Q: The target is a TIGR02453 family protein from Bacteroidales.

Target sequence: MKEIFSFLADVAANNNREWFAENRHRYADASGRFTAIAEDMISRIARFEPAVAGLPVKSTLYRFYRDTRFSPDKSPYKRHFGCYINPCGKKSVHGGYYLHLQPGSCMLCVGTYELPSPVLRAVRQSIVDNPQHFHAIMTAPALAALRPVLGEEHLKTLPKGFPRDFAYPQYLQPKQYDLSTLVSDDFFMKKDWAEEAAEIFRIMKPFLDFVNDTVDDYL

Starting minibinder: MSEDVKLYFELLAAIAAVEADGDGDDGLLDFLEAELEAVRKRIYKQFRQYIRDDLNDDDDDDDEEQ

Predicted starting complex, target first:
């Protein structure tokens, strides 16, 4: 684990092709270690999410090179490793389980980051139709203890076409319906971190299931 | 660990300590919760930038991803 973090920190400090070419053996080692982590996490998640059993590890991984053509940041390499464990693939509207390793910016997430507008409206309608059920999911003590973030951006007002007197307006204002929690770098240095991460994903699963029950109508 | 992520977990520890003390100092707890929210917003703004690179990835042709 320390080898992955050390490599990513050095890429962030030396984000150029010359340094990377001289250090390609470290990338091969760190990338191989992260691939093994992703394989292990697939098997752990499969214990409560049978749909991911046998998912090819390569289908969960992202390329390390950046596409900089339209970015003001011309750095050629990413500064993180991520795996997105999703039985429907990384680009599906069906939500999966995301592990993000980046020095000083580690996260565990579930769900689809951005939903198409018709799907987003359908998820909001499901919350309106099942307000006490969704509230019970979001206030479950084990989930609340993670201090989860429902989406990263929120509307200032209620979205058009929904009841203005809805009991839980905070559940309709998110622009995204993914759920995430921050974890420290030291979390990954624990002996049993992978078991703890899988337990965190299991705690977040009722939210994922609620959203996916609607989202799967659009597959 | 970034300074904001260090601050985030320090604020969590401080909130836990205030809640365990049980004195009912709601002003201190309100302050700490507000600071926690502010630092979390900064962290997520940066995280969004990192995730955008992955969301823009094309297809299975990229041999650099393992």
């Amino acid at each position: 684990m320390k080898e992955i973090f050390s490599f990513l920190a050095d890429v962030a400090a030396n984000n150029n092709r010359e340094w990377f070419a001289e250090n390609r053996h470290r990338y091969a080692d760190a990338s191989g270690r992260f691939t093994a982590i992703a394989e292990d996490m697939i098997s752990r998640i499969a214990r409560f999410e049978p749909a991911v059993a046998g998912l090819p590890v390569k289908s969960t991984l992202y390329r390390f090179y950046r596409d900089t053509r339209f970015s003001p940041d011309k750095s050629p390499y990413k500064r993180h490793f991520g795996c997105y464990i999703n039985p429907c693939g990384k680009k599906s509207v069906h939500g999966g389980y995301y592990l993000h390793l980046q020095p000083g910016s580690c996260m565990l997430c579930v769900g689809t980051y951005e939903l198409p507008s018709p799907v987003l409206r359908a998820v909001r309608q499901s919350i309106v139709d099942n307000p006490q059920h969704f509230h019970a999911i979001m206030t479950a003590p084990a989930l609340a203890a993670l201090r989860p973030v429902l989406g990263e951006e929120h509307l200032k007002t209620l979205p058009k076409g929904f009841p203005r007197d809805f009991a839980y307006p905070q559940y309709l204002q998110p622009k995204q319906y993914d759920l995430s929690t921050l974890v420290s770098d030291d979390f990954f240095m624990k002996k049993d971190w992978a078991e703890e991460a899988a337990e965190i994903f299991r705690i977040m699963k009722p939210f994922l299931d609620f959203v996916n029950d609607t989202v799967d109508d659009y597959l | 660990m970034s300074e904001d992520v260090k601050l985030y977990f320090e604020l969590l520890a401080a909130i836990a300590a205030v809640e365990a003390d049980g004195d009912g100092d709601d002003g201190l707890l309100d302050f700490l919760e507000a600071e926690l929210e502010a630092v979390r917003k900064r962290i997520y703004k940066q995280f969004r930038q990192y995730i955008r690179d992955d969301l823009n990835d094309d297809d299975d042709d990229d041999d650099e991803e393992q």

Every structure and binding outcome here is a prediction from a modelled interface, not a measurement.

What do the binder mutations S2A and D62G do?

A: S2 hydrogen-bonds to the backbone of target G104, while D62, in the binder's tail, has no steady partner. Predicted affinity holds level, so the parent sequence stays. A2 only grazes G104 and G62 brushes target R63, suggesting the serine's bond is dispensable.

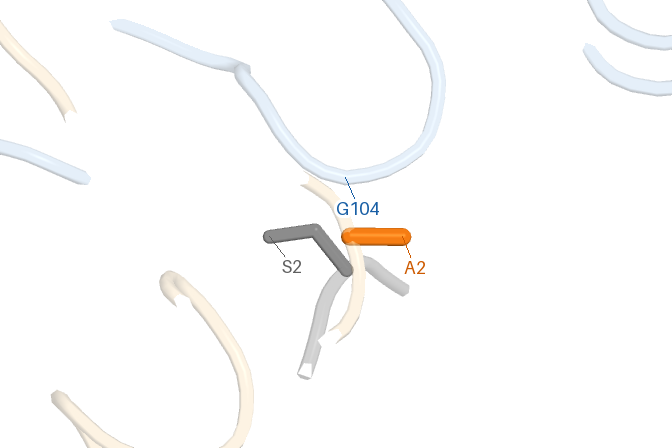
S2A beside target G104, with the old side chain gray, the new one orange and target residues blue. The close-ups each come from a single predicted structure, whose polar contacts are dashed; the text counts only contacts that most of the models share.

Q: What about Y50E with E64D?

A: Y50, in the second helix, rests on target Q102, and E64 skims the target around Y65. Predicted affinity is little changed, and neither mutation is kept. D64 has no stable contact, while E50 gains a salt bridge to target R79 and a hydrogen bond to H80. Bonds lost by binder Y44 and R48 may offset this.

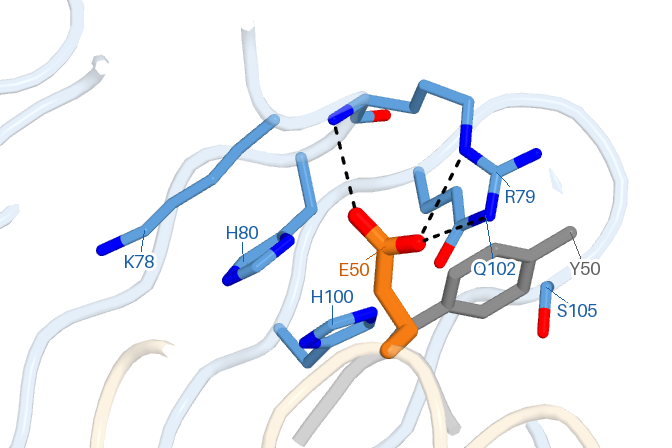
Y50E with target R79, H80 and Q102.

Q: And L36E with Y44T?

A: On the second helix, L36 lies against target R147, and Y44 covers target M107, V149, E152 and L182 while hydrogen-bonding to S180. Predicted affinity falls. E36 forms a salt bridge with R147, but T44 reaches only M107 and V149, so threonine may be too small for this largely nonpolar patch.

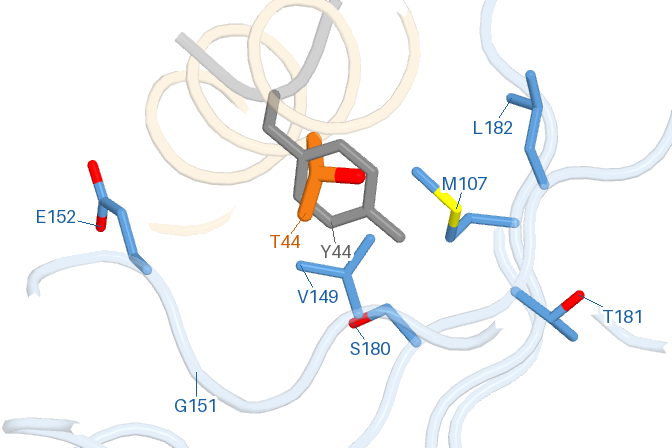
Y44T among target M107, V149, E152, S180 and L182.

Q: How do E65D and Q66V fare?

A: In the tail, E65 brushes target Y27, F64 and Y65, and Q66 has no regular partner. The mutant matches the parent sequence in predicted affinity and is set aside. V66 settles against target F20, Y27, Y65 and Y77, but packing at this probably flexible end seems to add little.

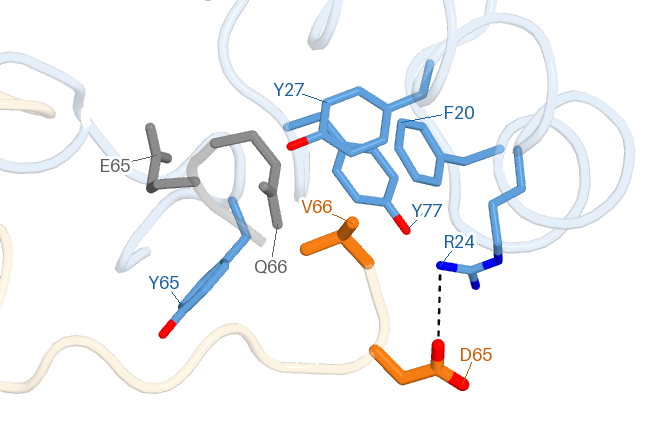
Q66V and E65D near target F20, R24, Y27, Y65 and Y77, with the old binder overlaid on the new pose.

Q: What happens with D53E and E65L?

A: D53, on the second helix, forms a salt bridge with target R66, and E65 makes its light tail contacts. Here predicted affinity falls. E53 keeps the bridge and L65 grazes target R24, so the contacts do not explain the loss.

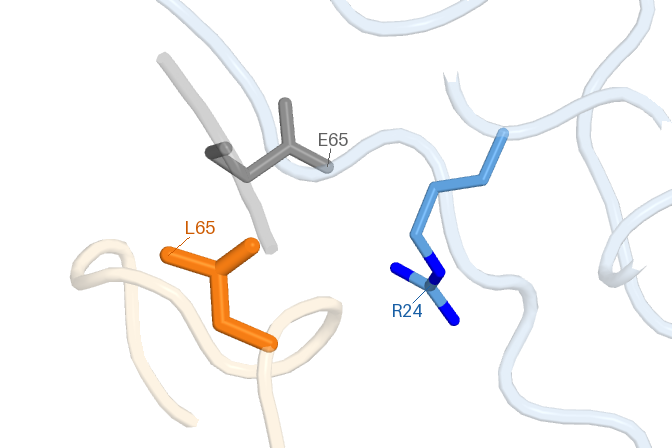
E65L near target R24, with the old binder overlaid on the new pose.

Q: And L55V with E65A?

A: L55, late in the second helix, leans on target Y113, while E65 only skims the surface. Predicted affinity stays about the same, and the parent sequence stands. V55 still meets Y113 and A65 has no steady contact, so a smaller nonpolar residue appears adequate at 55.

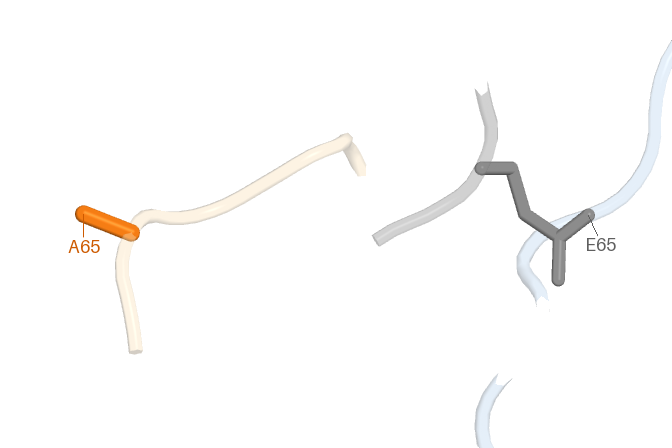
E65A, with the old binder overlaid on the new pose and no target residue near enough to draw.

Q: What do F9R and E65D do?

A: F9, in the first helix, lies across target L182, V183 and S184, and E65 is loosely engaged. Predicted affinity falls sharply. R9 retains only S184, and D65 brushes target Y65. Since E65D is tolerated alongside Q66V, the likely cause is trading a ring on nonpolar surface for a charge.

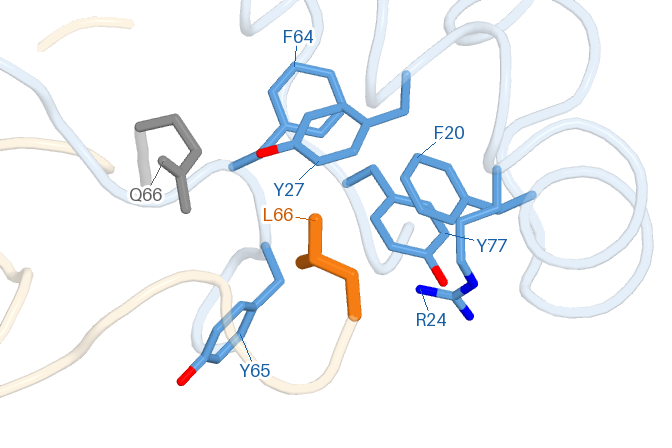
Q66L, from the D62Q and Q66L mutant, near target F20, R24, Y27 and Y65, with the old binder overlaid on the new pose.

Q: How about D62Q with Q66L, the mutant that comes just before that F9R pair?

A: Neither original tail residue has a steady partner. Predicted affinity barely moves, so neither mutation carries forward. L66 lies against target F20, Y27 and Y65, and Q62 grazes target R63 and Y65. Again, extra tail contacts seem to count for little.

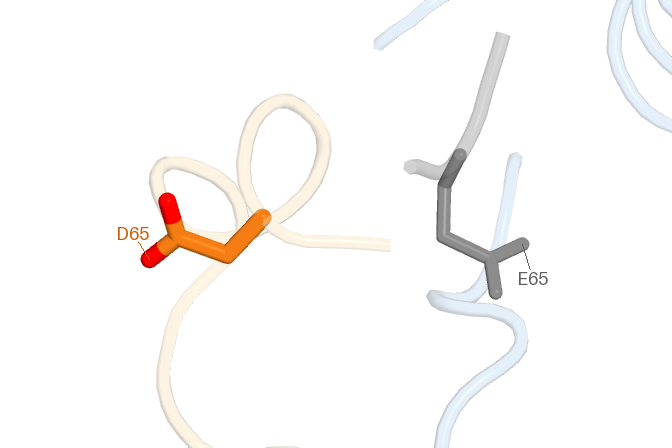
E65D, from the F9R and E65D mutant, with the old binder overlaid on the new pose and no target residue near enough to draw.

Q: What comes of R40Q and D54E?

A: On the second helix, R40 touches target V149, while D54 meets target Y62, pairs with K78 and hydrogen-bonds to H80. With predicted affinity level, the parent sequence remains. Q40 keeps V149, and E54 pairs with target R66 instead, so either acid apparently suits this basic region.

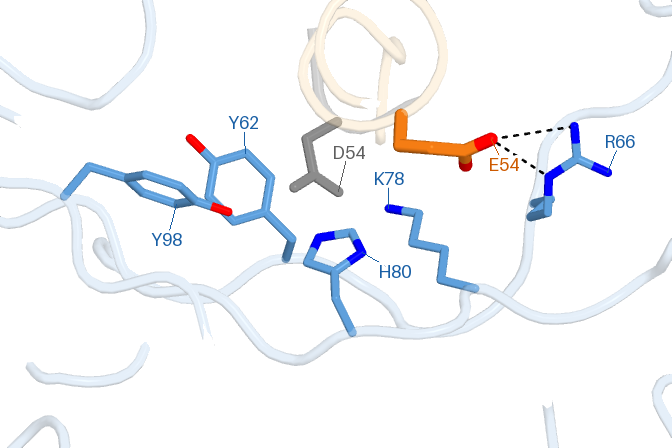
D54E among target Y62, R66, K78 and H80.

Q: And F9I with R48Y?

A: F9 covers target L182 to S184, and R48, on the second helix, forms a salt bridge with target E153. This mutant's predicted affinity falls. Y48 finds target Y113, E152 and D178, but I9 scarcely reaches S184. Being nonpolar is probably not enough at 9 without the ring's reach.

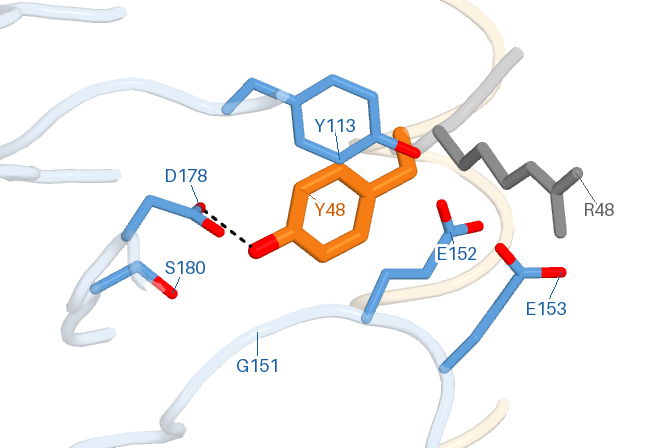
R48Y with target Y113, E152, E153 and D178.

Q: What about E33K and L36A?

A: Both second-helix residues meet target R147, E33 through a salt bridge and L36 through packing. The result is a fall in predicted affinity. Neither replacement holds a contact, plausibly because lysine shares the arginine's charge and alanine is too short.

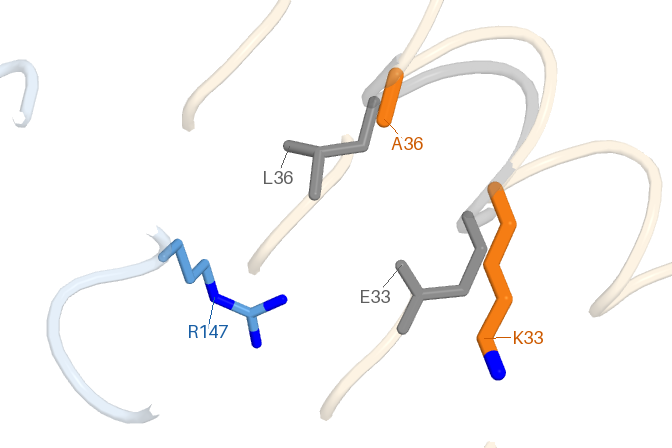
E33K and L36A beside target R147.

Q: How do S2L and D54R fare?

A: S2 bonds to target G104, and D54 to target K78 and H80. Predicted affinity falls steeply. L2 touches G104 without the hydrogen bond, and R54 lies on target Y62 and Y98 with both polar links gone. As alanine is tolerated at 2, the charge reversal near K78 is the likelier cause.

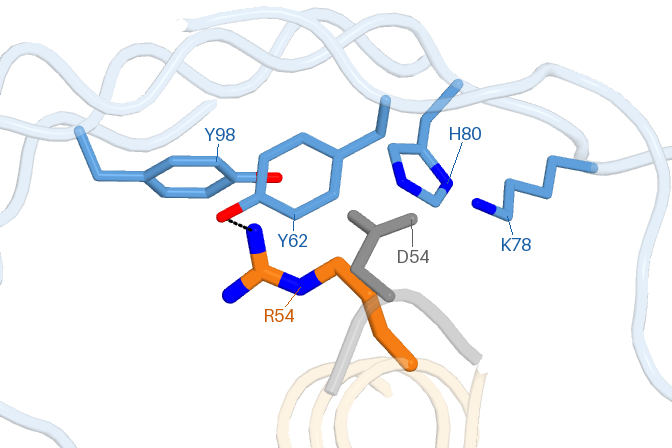
D54R among target Y62, K78, H80 and Y98.

Q: And F9V with L12I?

A: In the first helix, F9 spans target L182 to S184 and L12 rests on target R147. There is a large fall in predicted affinity. I12 keeps R147, though binder L36 loses it, and V9 merely grazes S184. That points again to the missing ring.

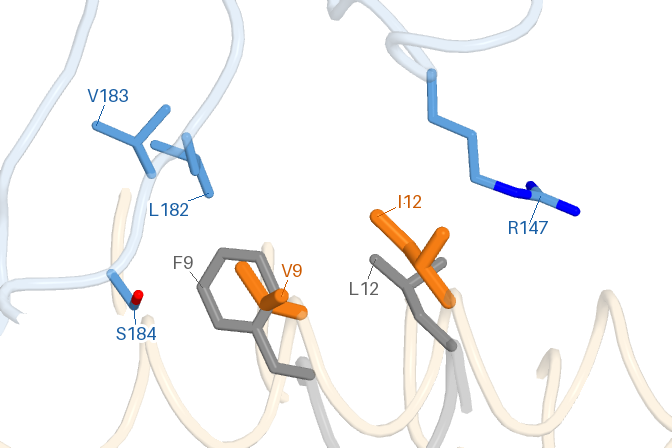
F9V and L12I with target R147, L182, V183 and S184.

Q: What do Y44M and Y50I do?

A: Y44 fills the patch around target M107 and V149, and Y50 touches target Q102. Predicted affinity rises, and this mutant becomes the parent sequence. M44 holds target M107, V149, E152 and S180, I50 moves onto target H80, and binder R48 gains a backbone bond with target Y113. Flexible methionine may fit the patch more easily, but the two mutations' effects cannot be separated.

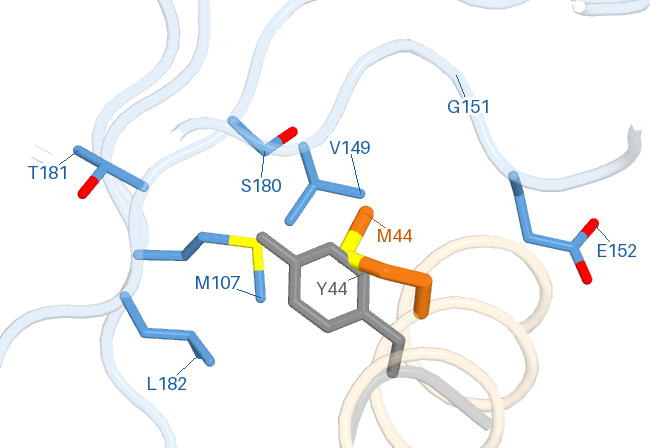
Y44M among target M107, V149, E152, S180 and L182.

Q: What happens with F9K and M44N?

A: F9 sits on target L182 to S184, and M44 on the patch just described. Predicted affinity falls far below that of the new parent sequence. K9 hardly reaches S184, and N44 loses target M107 and S180. Polar replacements probably weaken both nonpolar contacts.

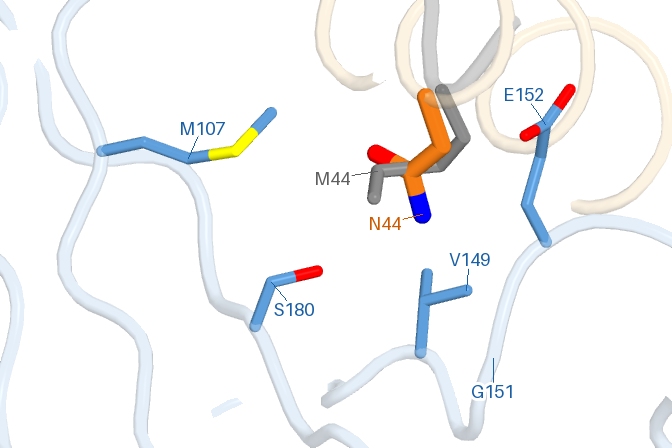
M44N with target M107, V149, E152 and S180.

Q: How about S2R with Y8W?

A: In the first helix, S2 now simply rests on target G104, and Y8 on target L182. Predicted affinity rises, so both mutations join the parent sequence. R2 hydrogen-bonds to the backbone of target P103 and, through its own backbone, to S105. W8 spans target V149 and L182. Either or both may seat this helix more snugly.

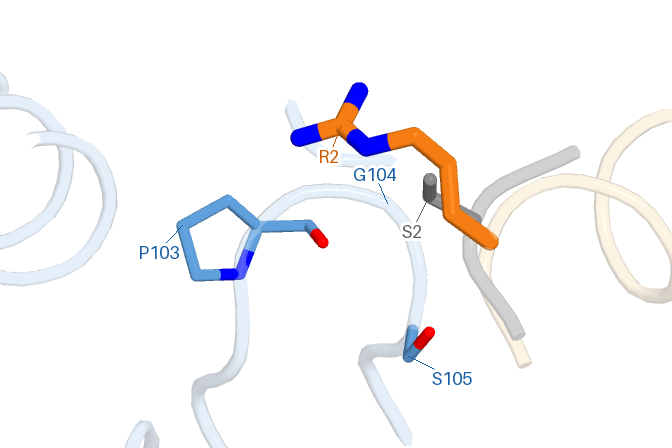
S2R beside target P103, G104 and S105.

Q: And D58E with D61R?

A: D58, near the second helix's end, touches target Y62 and pairs with K90, while D61 in the tail brushes target R63. Predicted affinity is essentially unchanged, and neither is kept. E58 preserves the salt bridge. R61 bonds to the backbone of target L61 but sits near the like-charged K90, which may cancel any benefit.

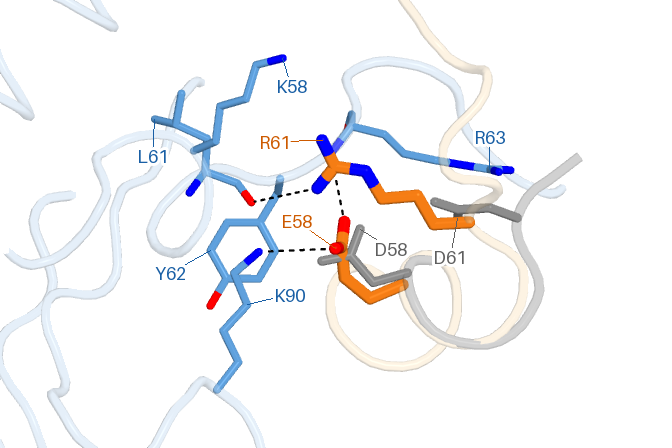
D58E and D61R with target L61, Y62, R63 and K90.

Q: What about D23S and D57S?

A: D23, in the loop between the helices, has no steady contact. D57 touches target R63, pairs with K78 and bonds to the backbone of the like-charged D67. Predicted affinity holds steady, leaving the parent sequence in place. S23 stays free and S57 hydrogen-bonds to K78, perhaps giving up attraction and repulsion in similar measure.

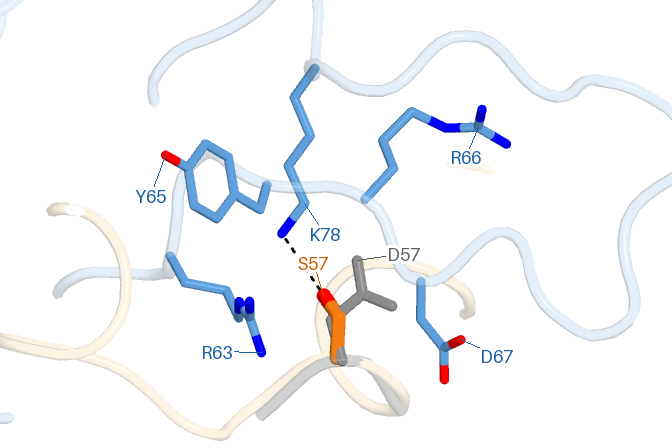
D57S among target R63, D67 and K78.

Q: Which design comes out best overall?

A: The one carrying S2R, Y8W, Y44M and Y50I, which has higher predicted affinity than the start and a confidently modelled interface.

Final sequence: MREDVKLWFELLAAIAAVEADGDGDDGLLDFLEAELEAVRKRIMKQFRQIIRDDLNDDDDDDDEEQ

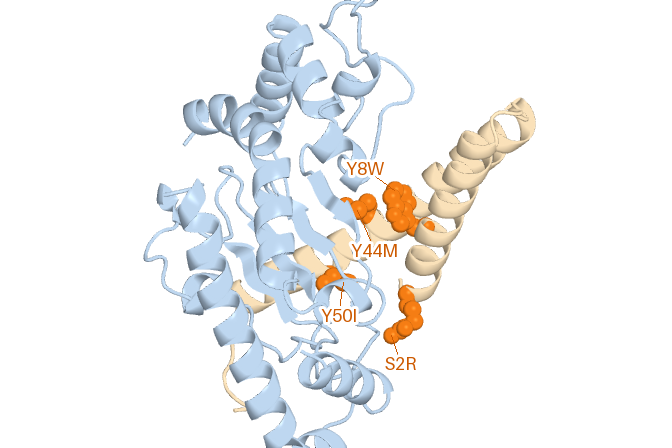
The final complex, with the target pale blue, the binder pale orange and side chains that differ from the start as orange spheres.

Q: What does this target want from a binder?

A: The predictions favor large nonpolar side chains against the target's strands: binder F9 on L182 and V183, W8 on V149 and L182, and M44 on M107 and V149. Binder F47, never mutated, lies on target Y98, H100, M107 and C109. They also favor an acid at 54 facing the target's basic residues, arginine at 2 by the P103 loop and isoleucine at 50 against target H80, although the gains come only as pairs, R2 with W8 and M44 with I50.

They argue against smaller or charged residues at 9, short polar ones at 44, a positive charge at 54, and removing both E33 and L36 from target R147, each inferred from double mutants. Extra contacts from the binder's tail bring no predicted gain.